The target is acyl carrier protein from Helicobacter.

Target sequence: MEIVEKLFQEIGREDVTRDMEDLLEDGIIDSVDVIAFLSAAEKYYNKPISADFIEFDSFSNFANIRAMLDRALQGQ

Starting nanobody, numbered sequentially along the chain: EVQLVESGGGLVQAGGSLGLSCSASGLTSSITIMGWYRQAPGKQREFVARISIRGRPKYADTVKGRFTISRDNAKNTVYLQMNSLKPEDTAVYYCSSLVKYSGEYWGQGTLVTVSS

Folding the sequences together gives this model.
């Protein structure tokens, strides 16, 4: 199971799937979901994830979320 | 559970206009995206337009400039204004909604026939 999919499932958003686009832009997810997702990611990786790595389109789709996670976890 | 009911389909001459509506009922508080797809006889269902809860629209290239989507969140209703209709717009038009935590729901469709 792909990690972004797993993390959405962890926060109760199984309805968010890998083929979706414009997740945050179109309100499929909201700021509460983003905070929960990042908290679940920090728990999974056992590392803090700084908001400094979040760009305007970081939560647009699974590929962008994965890229944000890769940047945030790199060099820690 | 969400139920979607389309209305407004019918017969119209090429160059004419027609408005569709779709009302959602049931557990509607978690609806995020509402939209329209269409299926012509013998063809696959294709995307027409969608609109987010924030009012942000998107259109298929084939309908840009001719179709306008809007929604009334208080009524849980999405509208599709179709102008400059062409015979190739003939299809069954399906309303869709994406419901937070539940996934995608579909209406039964309304037929639009554009005569030349």
């Amino acid at each position: 199971m792909e990690i972004v999919e797993k993390l959405f499932q962890e926060i109760g958003r199984e309805d968010v799937t890998r083929d979706m686009e414009d997740l945050l832009e179109d309100g499929i997810i909201d700021s509460v979901d983003v905070i929960a997702f990042l908290s679940a990611a920090e728990k999974y990786y056992n590392k803090p994830i700084s908001a400094d790595f979040i760009e305007f389109d970081s939560f647009s789709n699974f590929a962008n979320i994965r890229a944000m996670l890769d940047r945030a976890l790199q060099g820690q | 559970e969400v139920q979607l009911v389309e209305s407004g389909g019918g017969l119209v001459q090429a160059g004419g206009s027609l408005g569709l509506s779709c009302s959602a009922s049931g557990l509607t508080s978690s609806i995020t995206i509402m939209g329209w797809y269409r299926q012509a006889p013998g063809k696959q269902r294709e995307f027409v337009a969608r609109i987010s809860i924030r009012g942000r629209p998107k259109y298929a290239d084939t309908v840009k400039g001719r179709f306008t989507i809007s929604r009334d969140n208080a009524k849980n209703t999405v509208y599709l204004q179709m102008n400059s209709l062409k015979p190739e717009d003939t299809a069954v038009y399906y309303c869709s909604s994406l419901v937070k935590y539940s996934g995608e729901y579909w209406g039964q469709g309304t037929l639009v026939t554009v005569s030349s």

All structures and binding effects here are computed rather than measured, and may be mistaken.

## Mutant 1

Q: With R50W/Y101W, is the nanobody predicted to be a stronger or weaker binder?

A: Weaker. Neither the start nor this mutant, with tryptophans in CDR2 and CDR3, docks convincingly, so contacts cannot explain the difference. The start remains the template, the best design so far, on which each mutant is built.

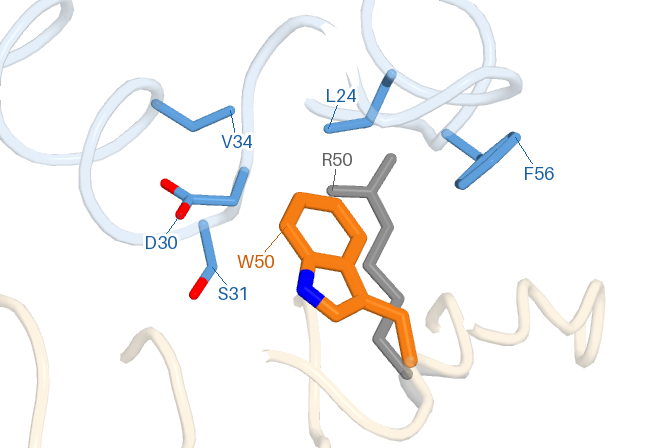
R50W near target Asp30 and Phe56, old binder overlaid on the new pose, with old side chains gray, new ones orange and target residues blue. Throughout, dashed lines are the polar contacts of just the one model drawn; the text goes by what most predictions agree on, which may be fewer bonds.

## Mutant 2

Q: After I33V/R54N, does predicted binding go down?

A: No, it goes up, and a credible pose appears. The binder's smaller Val33 in CDR1 packs against target Ile28, while its Asn54 in CDR2 hydrogen-bonds to the backbone of target Glu25. Either mutation could be responsible, and both enter the template.

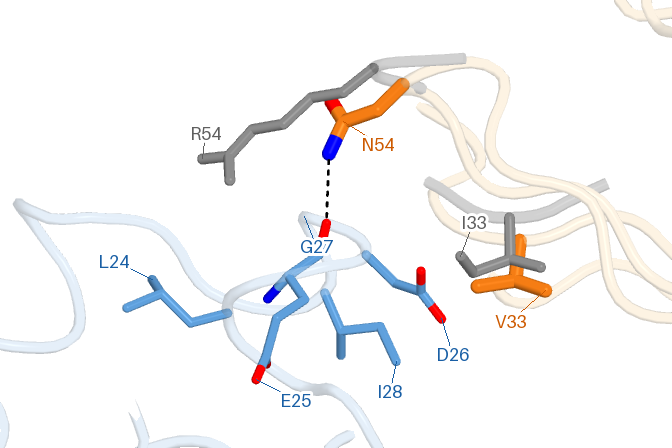
I33V/R54N beside target Glu25 and Ile28.

## Mutant 3

Q: Would the modelled nanobody bind better or worse after L98I/K100R?

A: Worse. In CDR3, Leu98 touches target Met20 and Ile28, but isoleucine here reaches only Met20. Binder Lys100 forms salt bridges with target Asp30 and Asp33; arginine keeps only the latter, adding backbone hydrogen bonds to Gly27 and Ile28. Binder Arg50 also loses its bridge to target Asp26.

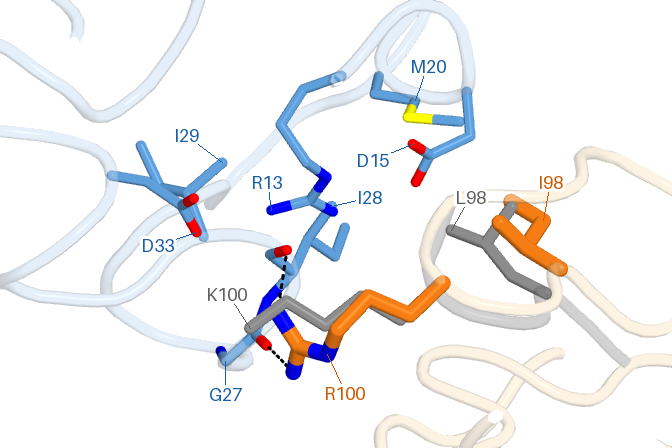
L98I/K100R near target Met20, Ile28 and Asp33.

## Mutant 4

Q: What would you expect K100R/E104R to do to binding?

A: Probably nothing. Binder Arg100 again trades target Asp30 for backbone hydrogen bonds. In CDR3, Glu104 has no steady partner, and its replacement only grazes target Asp19. Binder Asn54 loses its hydrogen bond. Gains and losses may cancel, and the template stays.

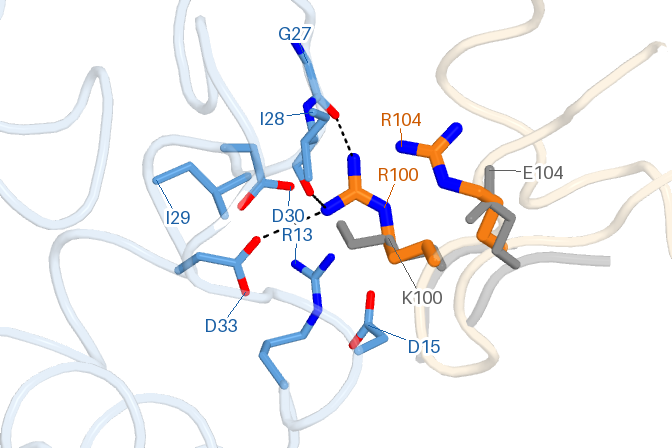
K100R/E104R with target Gly27, Ile28, Asp30 and Asp33.

## Mutant 5

Q: Does R50S/N54S make a stronger or weaker binder in the prediction?

A: Much weaker, with no reliable pose. Binder Arg50 pairs with target Asp22 and Asp26, and Asn54 bonds to the target's Glu25 backbone. A short, neutral serine cannot replace those salt bridges, which plausibly contributes.

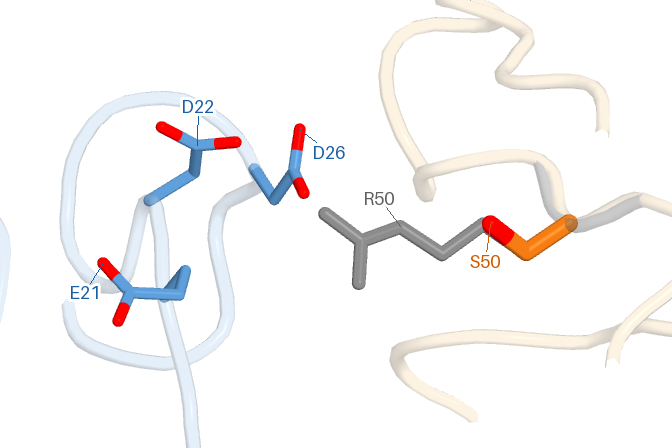
R50S overlaid on the template's pose, near target Asp22 and Asp26.

## Mutant 6

Q: Does computed binding fall after I53H/L98V?

A: Yes. In CDR2, Ile53 only brushes target Asp26 and Gly27, and histidine brushes just Asp26. Binder Val98 keeps target Met20 but loses Ile28, suggesting that valine is too short to span this hydrophobic pair.

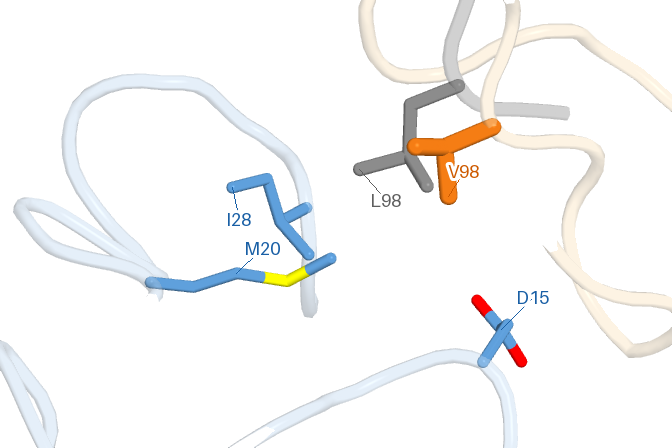
L98V beside target Met20 and Ile28.

## Mutant 7

Q: Is binding predicted to be better or worse with K100R/G103A?

A: Far worse, and docking becomes uncertain. Binder Lys100 normally holds two target aspartates, while Gly103 skims target Asp15. Since mutant 4 tolerates K100R, suspicion falls on alanine restricting CDR3's shape, though this is not tested alone.

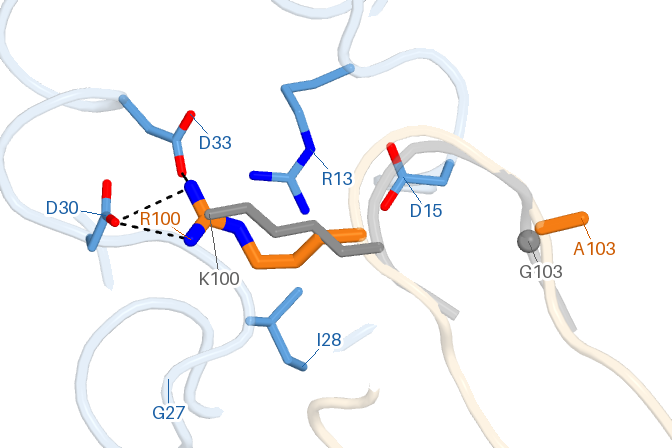
K100R/G103A near target Asp15, Asp30 and Asp33.

## Mutant 8

Q: What effect on binding would you expect from T32S/S52A?

A: Probably a weakening. In CDR1, Thr32 packs on target Gly27 and Ile28, whereas serine, lacking the methyl group, keeps only Ile28. In CDR2, Ala52 rests on target Asp26 as serine does, but binder Arg50 loses its bridge to that aspartate.

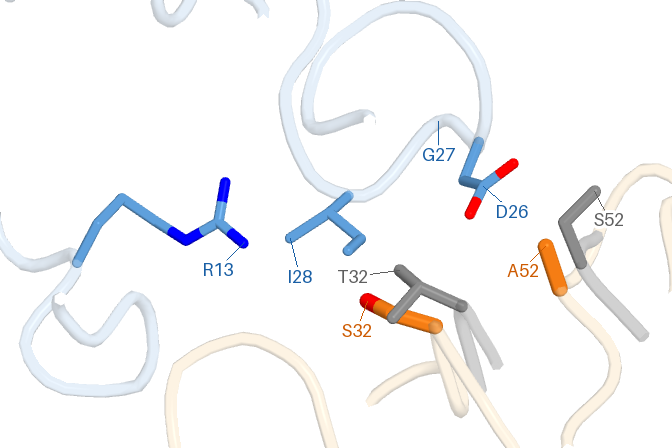
T32S/S52A beside target Asp26, Gly27 and Ile28.

## Mutant 9

Q: Would S52N/L98W give a stronger or weaker predicted binder?

A: Much weaker, without a trustworthy pose. Both side chains grow where the template already fits closely: Ser52 against target Asp26, and Leu98 against target Met20 and Ile28. Crowding, especially by tryptophan, is a plausible cause.

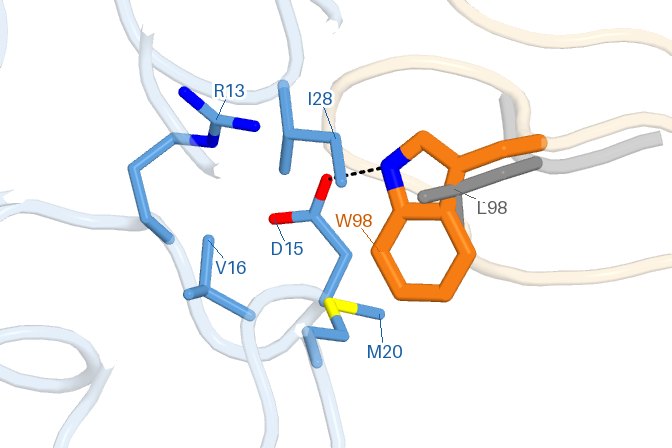
L98W near target Met20 and Ile28.

## Mutant 10

Q: Does modelled binding drop with Y101I/G103I?

A: Yes, sharply, and the pose becomes doubtful. Binder Tyr101 lies against target Arg13, and its backbone hydrogen-bonds to target Asp15, which binder Gly103 barely reaches. Two branched side chains may distort this loop, and isoleucine offers arginine no aromatic face.

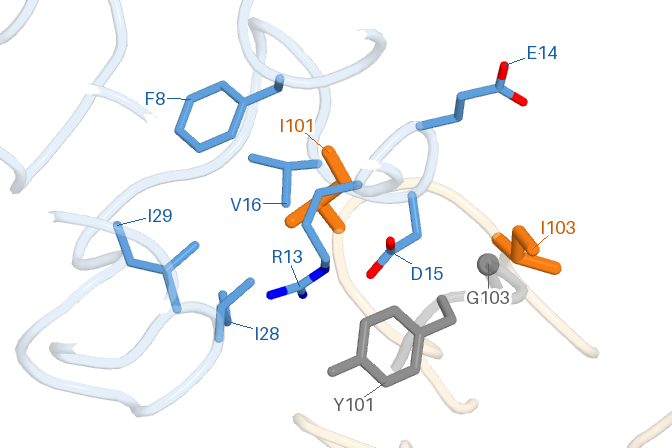
Y101I/G103I overlaid on the template's pose, near target Arg13 and Asp15.

## Mutant 11

Q: Should we expect better or worse binding after L98F/Y101D?

A: Far worse, with no dependable pose. Phenylalanine may be too bulky for Leu98's place against target Met20 and Ile28. Aspartate removes the binder ring lying on target Arg13 and brings negative charge near target Asp15.

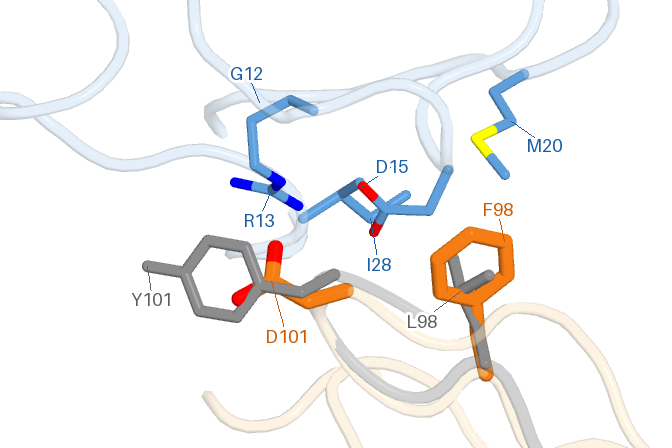
L98F/Y101D near target Arg13, Asp15, Met20 and Ile28.

## Mutant 12

Q: What is R56Y/S102Y predicted to do to binding?

A: Probably weaken it, and the pose is no longer clear. In CDR2, Arg56 bridges target Asp22 and Asp26, which neutral tyrosine cannot do. Binder Ser102 only skims target Asp15, so lost charge pairing seems the likelier explanation.

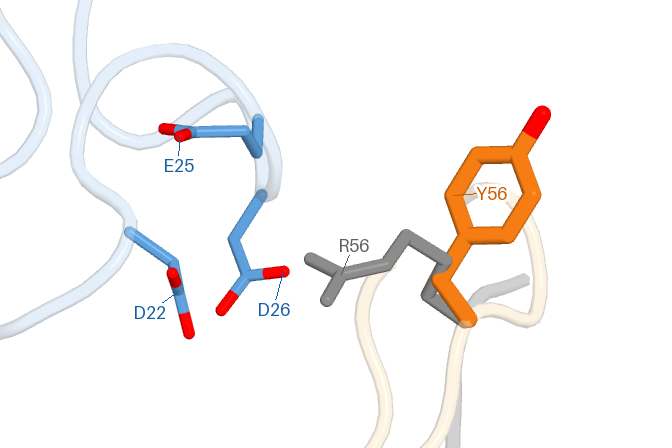
R56Y beside target Asp22, Glu25 and Asp26.

## Mutant 13

Q: With V99S/Y101T, is the computed binder stronger or weaker?

A: Much weaker, with no settled pose. Binder Val99 hardly touches target Asp15, but Tyr101 covers target Arg13. Two small polar replacements may sacrifice both that packing and support for CDR3.

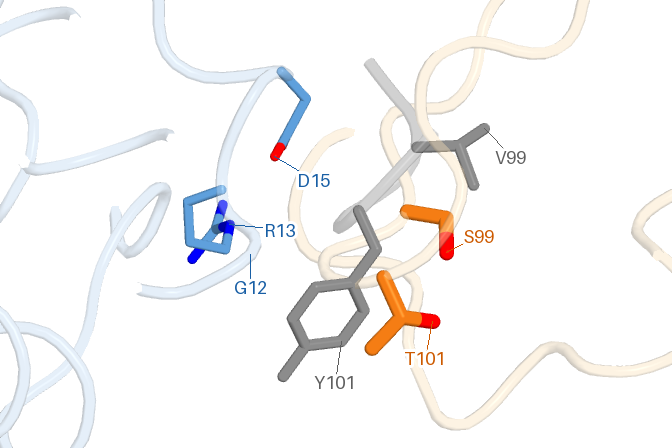
V99S/Y101T near target Arg13 and Asp15.

## Mutant 14

Q: After K58Y/K100W, does predicted binding decline?

A: Yes, steeply, and no convincing pose remains. Lys58 in CDR2 pairs with target Asp22, and Lys100 in CDR3 with target Asp30 and Asp33. Neutral aromatics supply none of these salt bridges, likely a heavy cost on so acidic a surface.

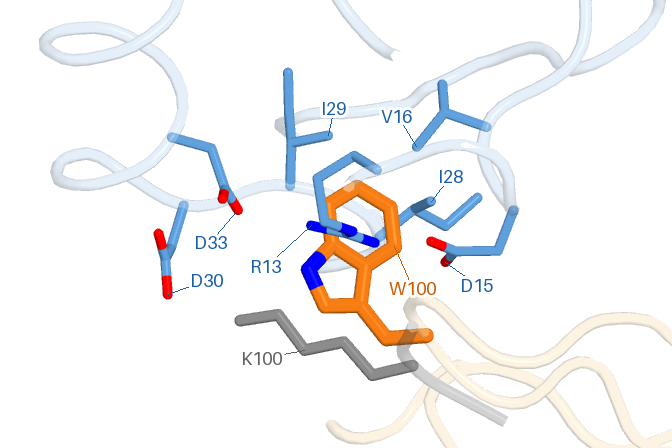
K100W overlaid on the template's pose, near target Asp30 and Asp33.

## Mutant 15

Q: Would the modelled nanobody bind better or worse after L98I/E104R?

A: Far better. Binder Arg104 forms a salt bridge with target Asp19, where glutamate has no steady contact. Binder Ile98 retains both target Met20 and Ile28, and Val33 gains packing on target Asp26, although Asn54's hydrogen bond and Lys100's bridge to target Asp33 disappear.

The charge reversal suits an acidic target, but neither mutation brings a gain when paired with K100R, so context seems to matter. Both join the template.

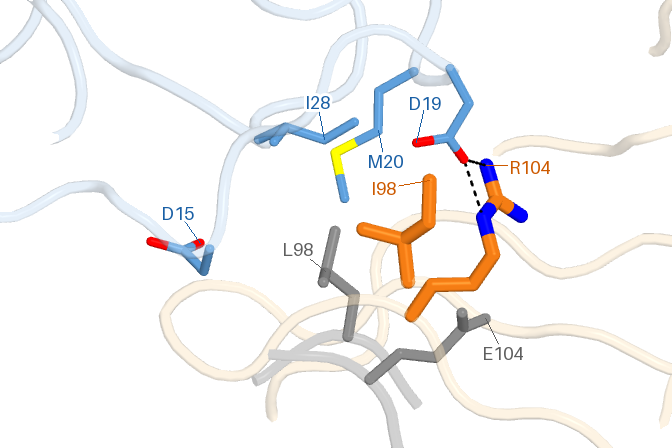
L98I/E104R with target Asp19, Met20 and Ile28.

## Mutant 16

Q: What would you expect T32I/S52N to do to binding?

A: Probably nothing. Binder Thr32 now only brushes target Asp26, Gly27 and Ile28, while isoleucine packs on Ile28. Binder Asn52 keeps serine's packing on target Asp26 and adds a hydrogen bond. The contacts do not explain the lack of gain, and the template stays.

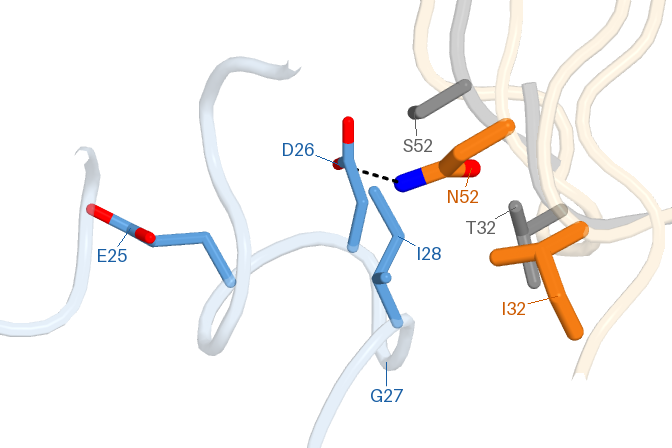
T32I/S52N beside target Asp26 and Ile28.

## Mutant 17

Q: Does K58H/Y101R make a stronger or weaker predicted binder?

A: Weaker. Binder His58 offers target Asp22 a hydrogen bond in place of lysine's salt bridge. Binder Arg101 keeps tyrosine's packing and backbone bond, but sets a positive charge beside target Arg13. Either change could cost binding.

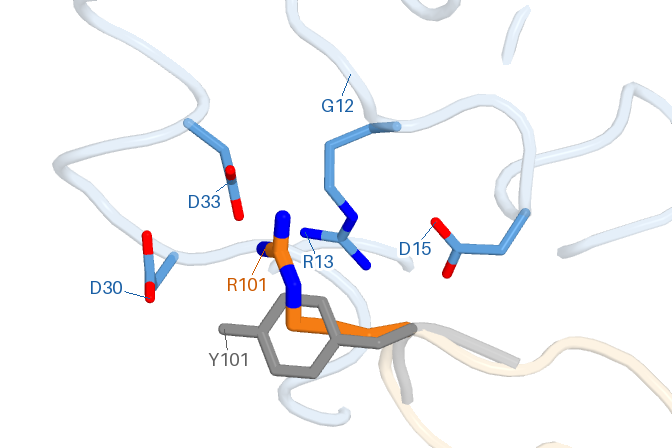
Y101R near target Arg13 and Asp15.

## Mutant 18

Q: Does computed binding go down after T32A/S52A?

A: No, it goes up. Binder Ala32 packs on target Ile28, which threonine only grazes, and Ala52 keeps serine's contact with target Asp26. Small nonpolar groups may fit closely without burying unpaired hydroxyls. S52A also appears in the weaker mutant 8, on an earlier template, so its own contribution is unclear. Both mutations are kept.

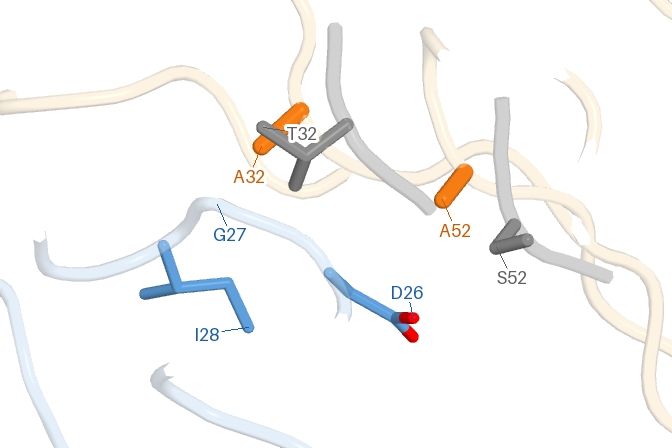
T32A/S52A beside target Asp26, Gly27 and Ile28.

## Mutant 19

Q: Is binding predicted to be better or worse with R50A/S102K?

A: Far worse, with no reliable pose. Alanine removes binder Arg50's bridges to target Asp22 and Asp26. Lysine replaces a serine that barely meets target Asp15, and its added charge apparently cannot compensate.

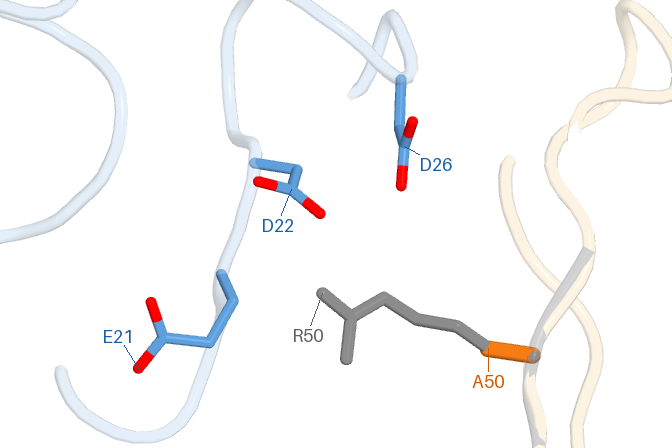
R50A overlaid on the template's pose, near target Asp22 and Asp26.

## What the target wants

The best design is mutant 18, carrying T32A/I33V/S52A/R54N/L98I/E104R. It has a confidently modelled interface and is predicted to bind far better than the start.

Final sequence: EVQLVESGGGLVQAGGSLGLSCSASGLTSSIAVMGWYRQAPGKQREFVARIAINGRPKYADTVKGRFTISRDNAKNTVYLQMNSLKPEDTAVYYCSSIVKYSGRYWGQGTLVTVSS

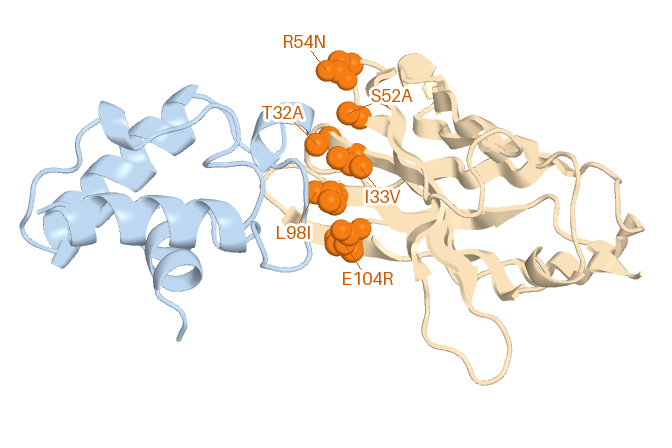
The final complex, target pale blue and binder pale orange, with side chains that differ from the start as orange spheres.

The predictions favor positive side chains placed against the target's aspartates: binder Arg50 and Arg56 at Asp22 and Asp26, Lys58 at Asp22, Lys100 at Asp30, and Arg104 at Asp19. They also favor compact nonpolar packing, with binder Ala32, Val33 and Ile98 around target Ile28, Ile98 also on Met20, and Val33 and Ala52 on Asp26. Binder Tyr101 supplies a ring against target Arg13 and a backbone bond to Asp15.

They disfavor neutralizing binder positions 50, 56, 58 or 100, replacing Tyr101, enlarging Gly103, or putting valine or an aromatic at 98. Because every mutation is tested in a pair, these single-position preferences remain inferences.